Q: What chemical problem does this site on Gp97 pose?

A: The mostly helical surface mixes proline, valine and tyrosine with glutamines and charges of both signs. A binder must cover the nonpolar parts without stranding polar groups. All structures and binding outcomes here are computed, not measured.

Q: We start with a 92-residue minibinder and these sequences.

Target: MSEEQVKTSREEQQEEQIEKLVLGKNDTFEKSYDFDELDLHIKVKMRYPTLRERARINAVREEILYGTTVQQPPAVITAYDALAHLDVCGIDVPEVLQLDKMGREDIAYKVGVDISQWMNRFRF

Binder: SNIENMTKEEIEELRKEVIKEAEEILEEVEEAMAQGNISQEIQNMRQYLTSMLSFLKNPSGIKSIMEDDPEQFAKDLIEMMEKIEKFKEALQ

Here is the predicted structure of the unmutated complex.
Amino acid sequence: MSEEQVKTSREEQQEEQIEKLVLGKNDTFEKSYDFDELDLHIKVKMRYPTLRERARINAVREEILYGTTVQQPPAVITAYDALAHLDVCGIDVPEVLQLDKMGREDIAYKVGVDISQWMNRFRF
Amino acid sequence: SNIENMTKEEIEELRKEVIKEAEEILEEVEEAMAQGNISQEIQNMRQYLTSMLSFLKNPSGIKSIMEDDPEQFAKDLIEMMEKIEKFKEALQ
């Protein structure tokens, strides 16, 4: 005996969720990085930030720069912006990109460029 | 702007030049601080220069950018060199 009719409303909700996932297939950033000179092989994942999370990302970036953002080279700002994004929206963030760890600005810069390019794909 | 026409070799030479110029100006800034000039302007220069050098001297992420998008890195280097020139003017 099957439960055929109960599935109509649930099927519609599931189809809407699947449709959002298909339409938003780029709403999770995921990229693998190999830095052979460091013998470092990492995967970076993050969710696309909500408006609240974007505000929180900005606050984290300003906190970790201790208010020196205006006195930083743009490339350094990009690196610290990446760290802030991953702190708020990151998924299983590699240690080398964790806030307050022994980080590398050059790695964070590369990740930051990639995140920025990925996020720009959602502009209309 | 000739950024689109820069070869990877030219960009690497620009990186080395920015490092050299930054080190020279940083020495002047640190000498000024040793003589007691700790104005906010001098401290801002030191912050910018030390951050720039820390970033530029760690090559692995930069190598990845050079393989994927060398024009973005070249833009960043040119902005850094322009800032160094402004620091030189301010120190005169």

Briefly: the swap Y48L and predicted binding?

A: It impairs it. In binder helix 2, Y48 lies against target Q71, Q72 and P73. The leucine mutant has no reliable pose, suggesting that this shelf needs the broad ring.

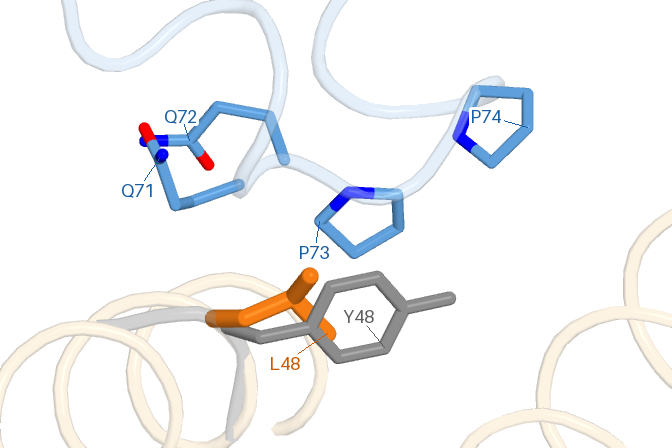
Y48L overlaid on the earlier pose by target Q71 to P74, with the old side chain gray, the new orange and target residues blue. These views use one predicted model apiece and draw its polar contacts as dashes; the description keeps to bonds found in a majority of the models.

Q: With N44Q and N58D, would the binder be expected to hold more firmly?

A: No, about as firmly, so neither stays. In helix 2, Q44 touches target Q71 as asparagine does. D58 trades packing on target R104 and D106 for a salt bridge with R104, perhaps offset by acidic neighbors.

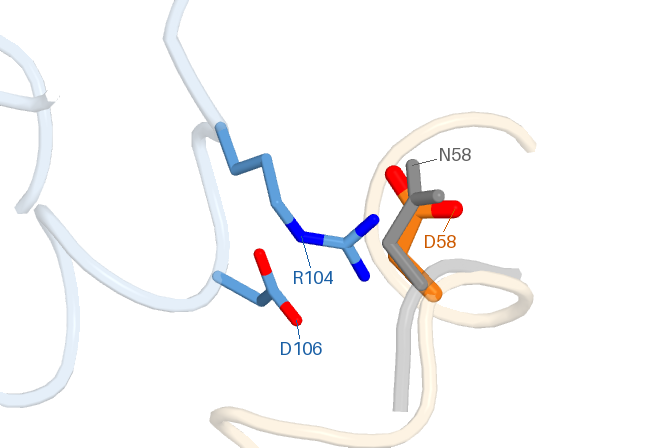
N58D beside target R104 and D106.

Q: Is G61L with D68R a predicted improvement or regression?

A: A regression, with no dependable pose. The backbone of G61, in helix 2, hydrogen-bonds to target D106, and D68 in helix 3 pairs with target K110. Leucine may crowd the former, while arginine may repel the lysine.

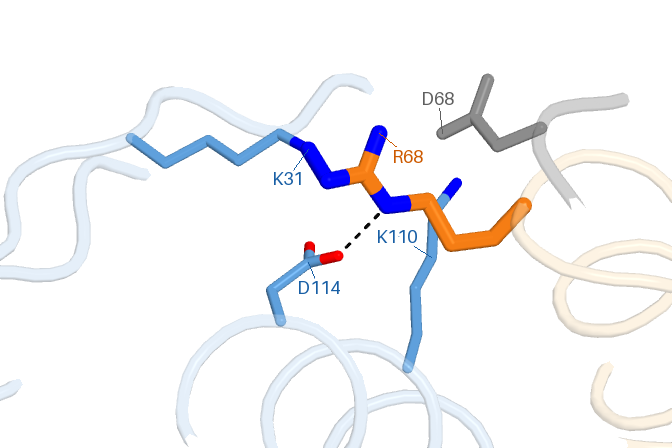
D68R near target K31, K110 and D114.

Q: Does the S60K, D76Q mutant retain less predicted affinity?

A: Yes, and its placement is uncertain. S60 in helix 2 hydrogen-bonds to target E37 and D106, and D76 in helix 4 to target Y109. Longer side chains might disrupt either arrangement.

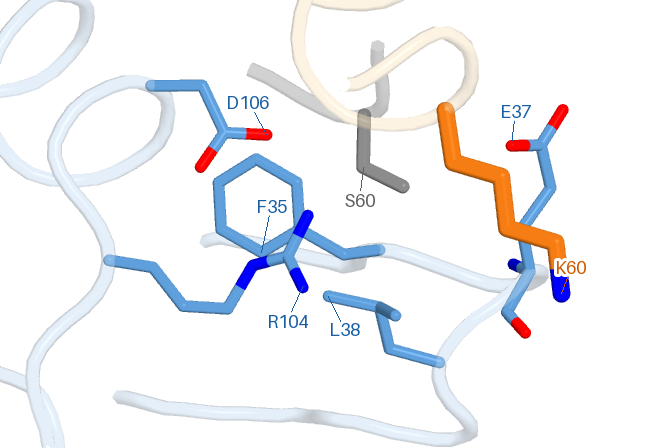
S60K overlaid on the earlier pose near target E37, L38 and D106.

Q: What do S51I and G61E do to modelled binding?

A: They weaken it, leaving no convincing pose. Isoleucine removes the helix 2 hydroxyl that bonds to target Q72, and glutamate would bring negative charge near target D106. Either could be responsible.

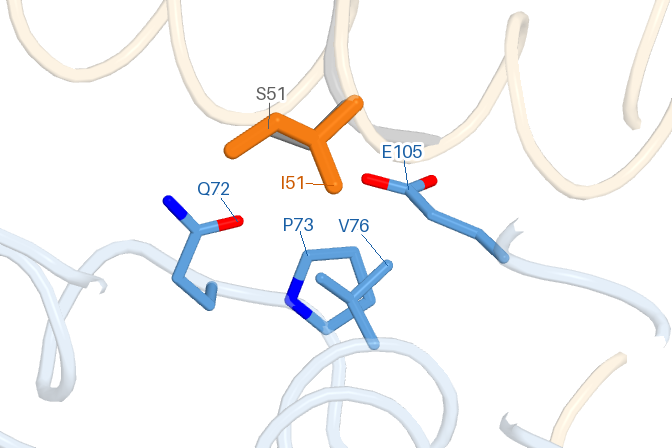
S51I overlaid on the earlier pose near target Q72, P73 and V76.

Q: Does G61E with S64D give the target a stronger predicted partner?

A: No, a weaker one, again without a trustworthy pose. S64 in helix 3 rests on target K110, which an acid might suit. Suspicion falls on losing the compact glycine, though that swap is never isolated.

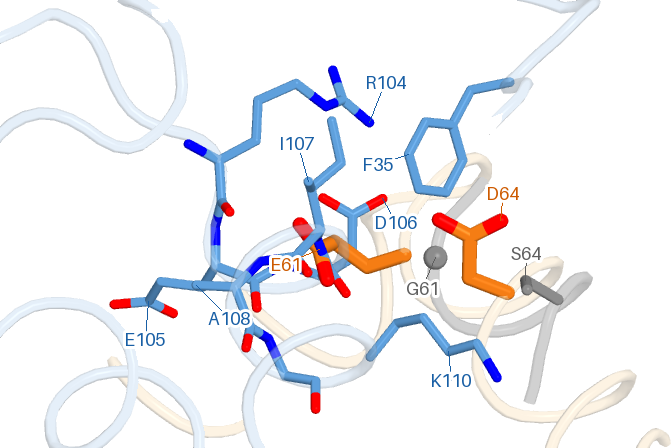
G61E and S64D overlaid on the earlier pose near target D106 and K110.

Q: N58Q with S64T: the predicted effect on binding?

A: It improves, and both swaps join the best design so far. Q58 gives up packing on target R104 but hydrogen-bonds to the backbone of E105 and D106, plausibly through its longer reach. T64 keeps serine's contact with target K110.

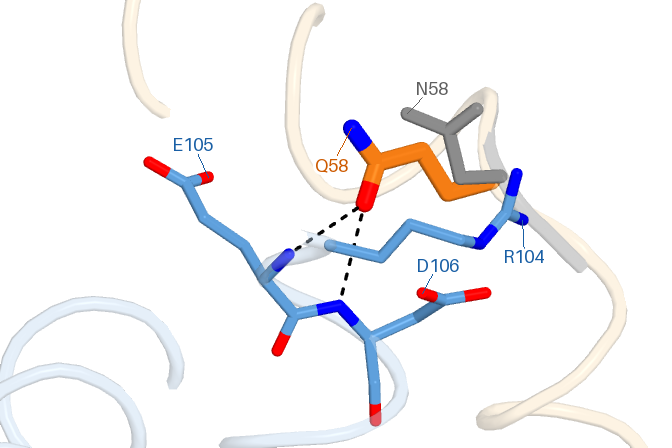
N58Q beside target R104, E105 and D106.

Q: Would P59K be expected to tighten the hold?

A: No, it is about as firm and is set aside. P59 in helix 2 only grazes target R104 and D106. Lysine merely brushes R104 and E37, forming no salt bridge.

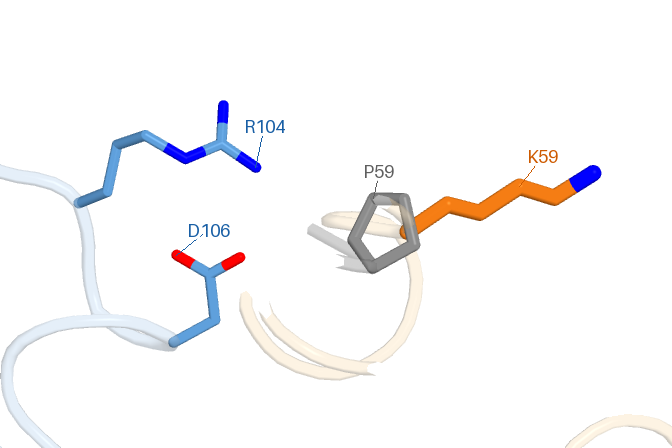
P59K near target R104 and D106.

Q: Is Q47I with S54R computed to be an improvement or a regression?

A: An improvement, so both carry forward. These helix 2 positions start with only glancing contacts. Now I47 packs against target T68 and Q71, while R54 reaches target E105 for a salt bridge. Either added contact could explain the gain.

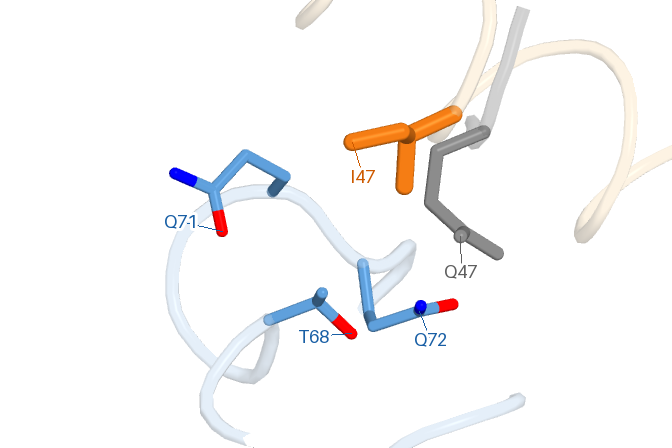
Q47I beside target T68, Q71 and Q72.

Q: Does Y48T with I65L retain less predicted affinity than the best design so far?

A: Yes, less. T48 touches target Q72 but loses P73, while L65 in helix 3 keeps isoleucine's contacts with target Y109 and K110. The missing ring seems the likelier cause.

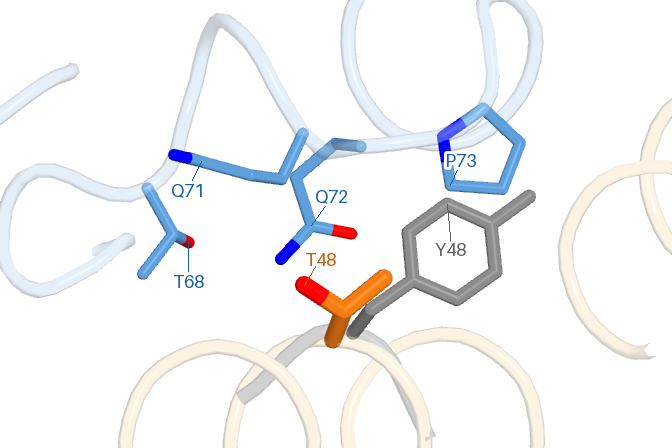
Y48T near target Q72 and P73, with the old binder overlaid on the new pose.

Q: What consequence do Y48L and E79F have for modelled binding?

A: It becomes much weaker. L48 shifts from target Q72 and P73 to Q71 and Q72. In helix 4, F79 extends glutamate's contact with target P74 to Q72 and P73, but a ring there apparently cannot substitute for the tyrosine.

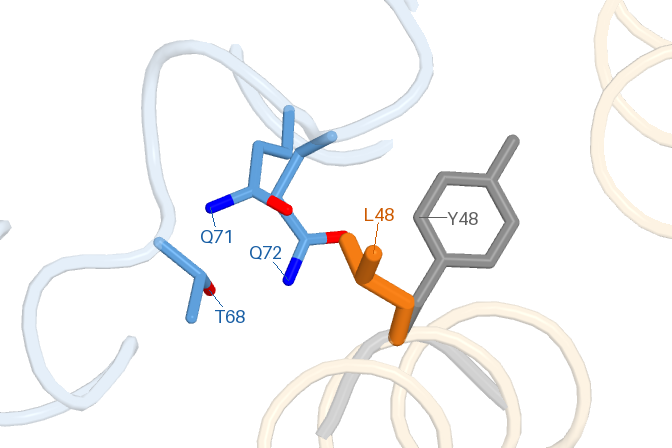
Y48L near target T68, Q71 and Q72, with the old binder overlaid on the new pose.

Q: Do S51R and M80Q make a stronger predicted partner?

A: No, a far weaker one, with no reliable pose. S51 bonds to target Q72 and nestles against P73, where arginine may not fit. M80 in helix 4 only skims the target, though a polar replacement could unsettle the binder's own packing.

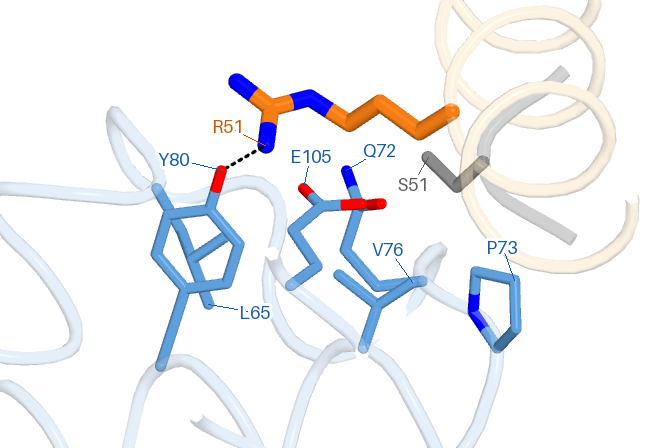
S51R among target Q72, P73, V76 and E105.

Q: Briefly: I65H and predicted binding?

A: It impairs it. Histidine keeps target Y109 but loses K110, and binder S60 loses its bond to target E37. A flat, polar ring probably fits the lysine's hydrocarbon stem less well than isoleucine.

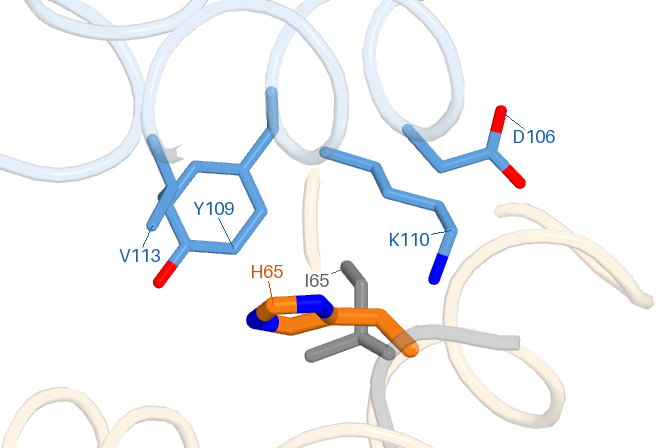
I65H beside target Y109 and K110.

Q: With V18L and K63R, would the modelled hold be firmer?

A: Yes, and both are kept. Position 18 in helix 1 has no lasting target contact with either residue, and R63 in helix 3 repeats lysine's packing and salt bridge with target E37. The contacts do not explain the gain.

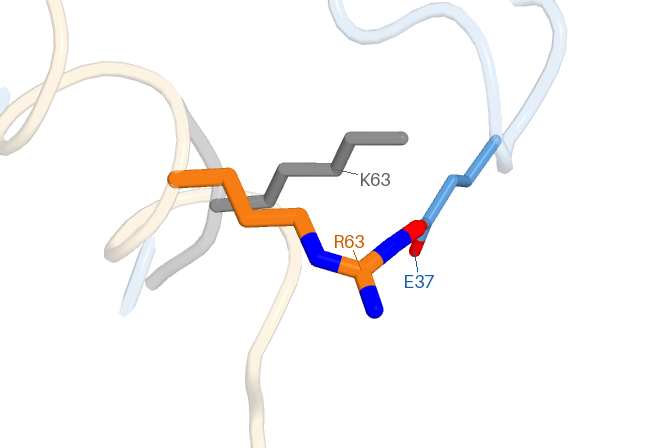
K63R beside target E37.

Q: Is F55I with I65W a predicted improvement or regression?

A: A large regression. In helix 2, I55 keeps phenylalanine's target partners A75, V76 and Y109 and adds E105, but may cover them less fully. W65 loses target K110, as histidine does, hinting that rings fit poorly there.

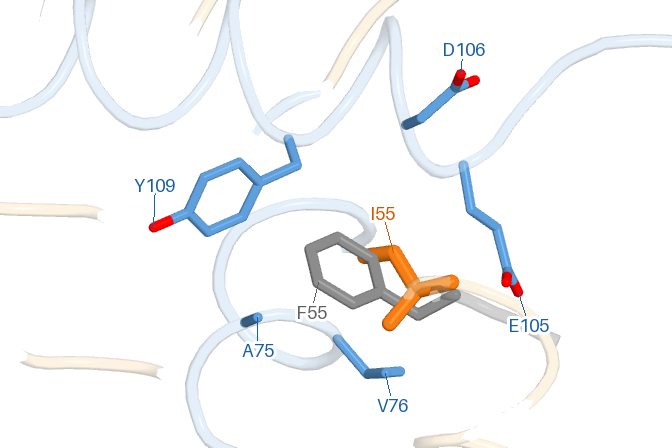
F55I among target A75, V76, E105 and Y109.

Q: Does P59M retain less predicted affinity?

A: No, it holds more, and the swap stays. Proline scarcely reaches target D106, whereas methionine packs against both D106 and Y109. Its flexible, nonpolar chain seems to outweigh the lost bond between binder S60 and target E37.

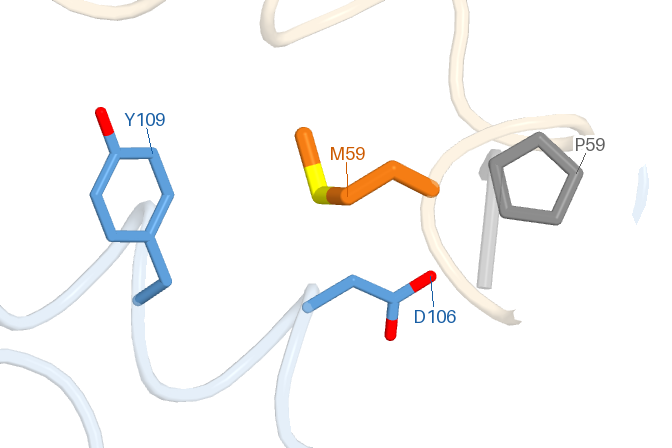
P59M beside target D106 and Y109.

Q: What do E28K and N37D do to computed binding?

A: Essentially nothing, so neither is kept. Binder positions 28, in helix 1, and 37, in a loop, make no sustained target contact before or after, which probably explains why their charge matters little.

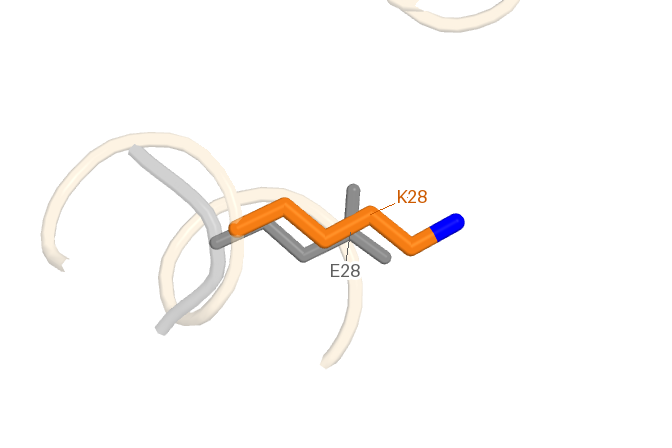
E28K, with no target residue close enough to draw.

Q: Which design is best overall?

A: The one carrying V18L, Q47I, S54R, N58Q, P59M, K63R and S64T. It is predicted to bind far better than the start, with a confidently modelled interface.

Final binder: SNIENMTKEEIEELRKELIKEAEEILEEVEEAMAQGNISQEIQNMRIYLTSMLRFLKQMSGIRTIMEDDPEQFAKDLIEMMEKIEKFKEALQ

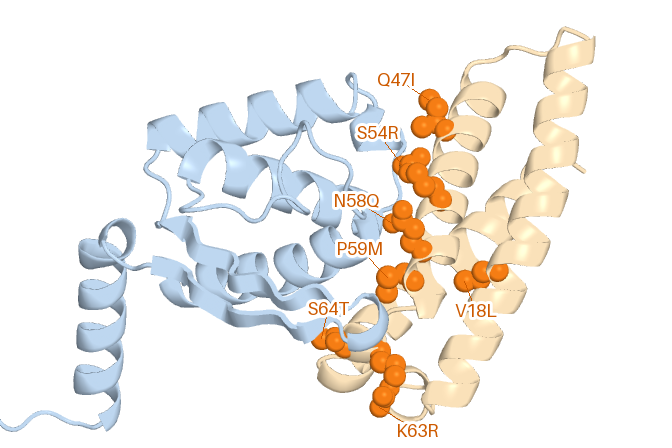
The final complex, with the target pale blue, the binder pale orange and changed side chains as orange spheres.

Q: What does this target want from a binder?

A: The predictions favor a broad ring at binder position 48, over target Q72 and P73, with a small hydrogen-bonding serine at 51. Around target Y109, they favor F55, a flexible nonpolar M59 and an aliphatic I65, with D76 bonding to the tyrosine.

At the margins, they favor nonpolar I47 on target T68 and Q71, Q58 reaching the target backbone, and complementary charges: binder R54 by target E105, and binder D68 by target K31 and K110. Binder R63 ends up packing on target E37 through a contact that includes a backbone hydrogen bond.

They argue against shrinking Y48 or putting a ring at 65 and, less certainly, against enlarging S51 or G61, replacing F55 or reversing the charge at 68. Most swaps come in pairs, so the firmest single-position lessons concern 48, 59 and 65.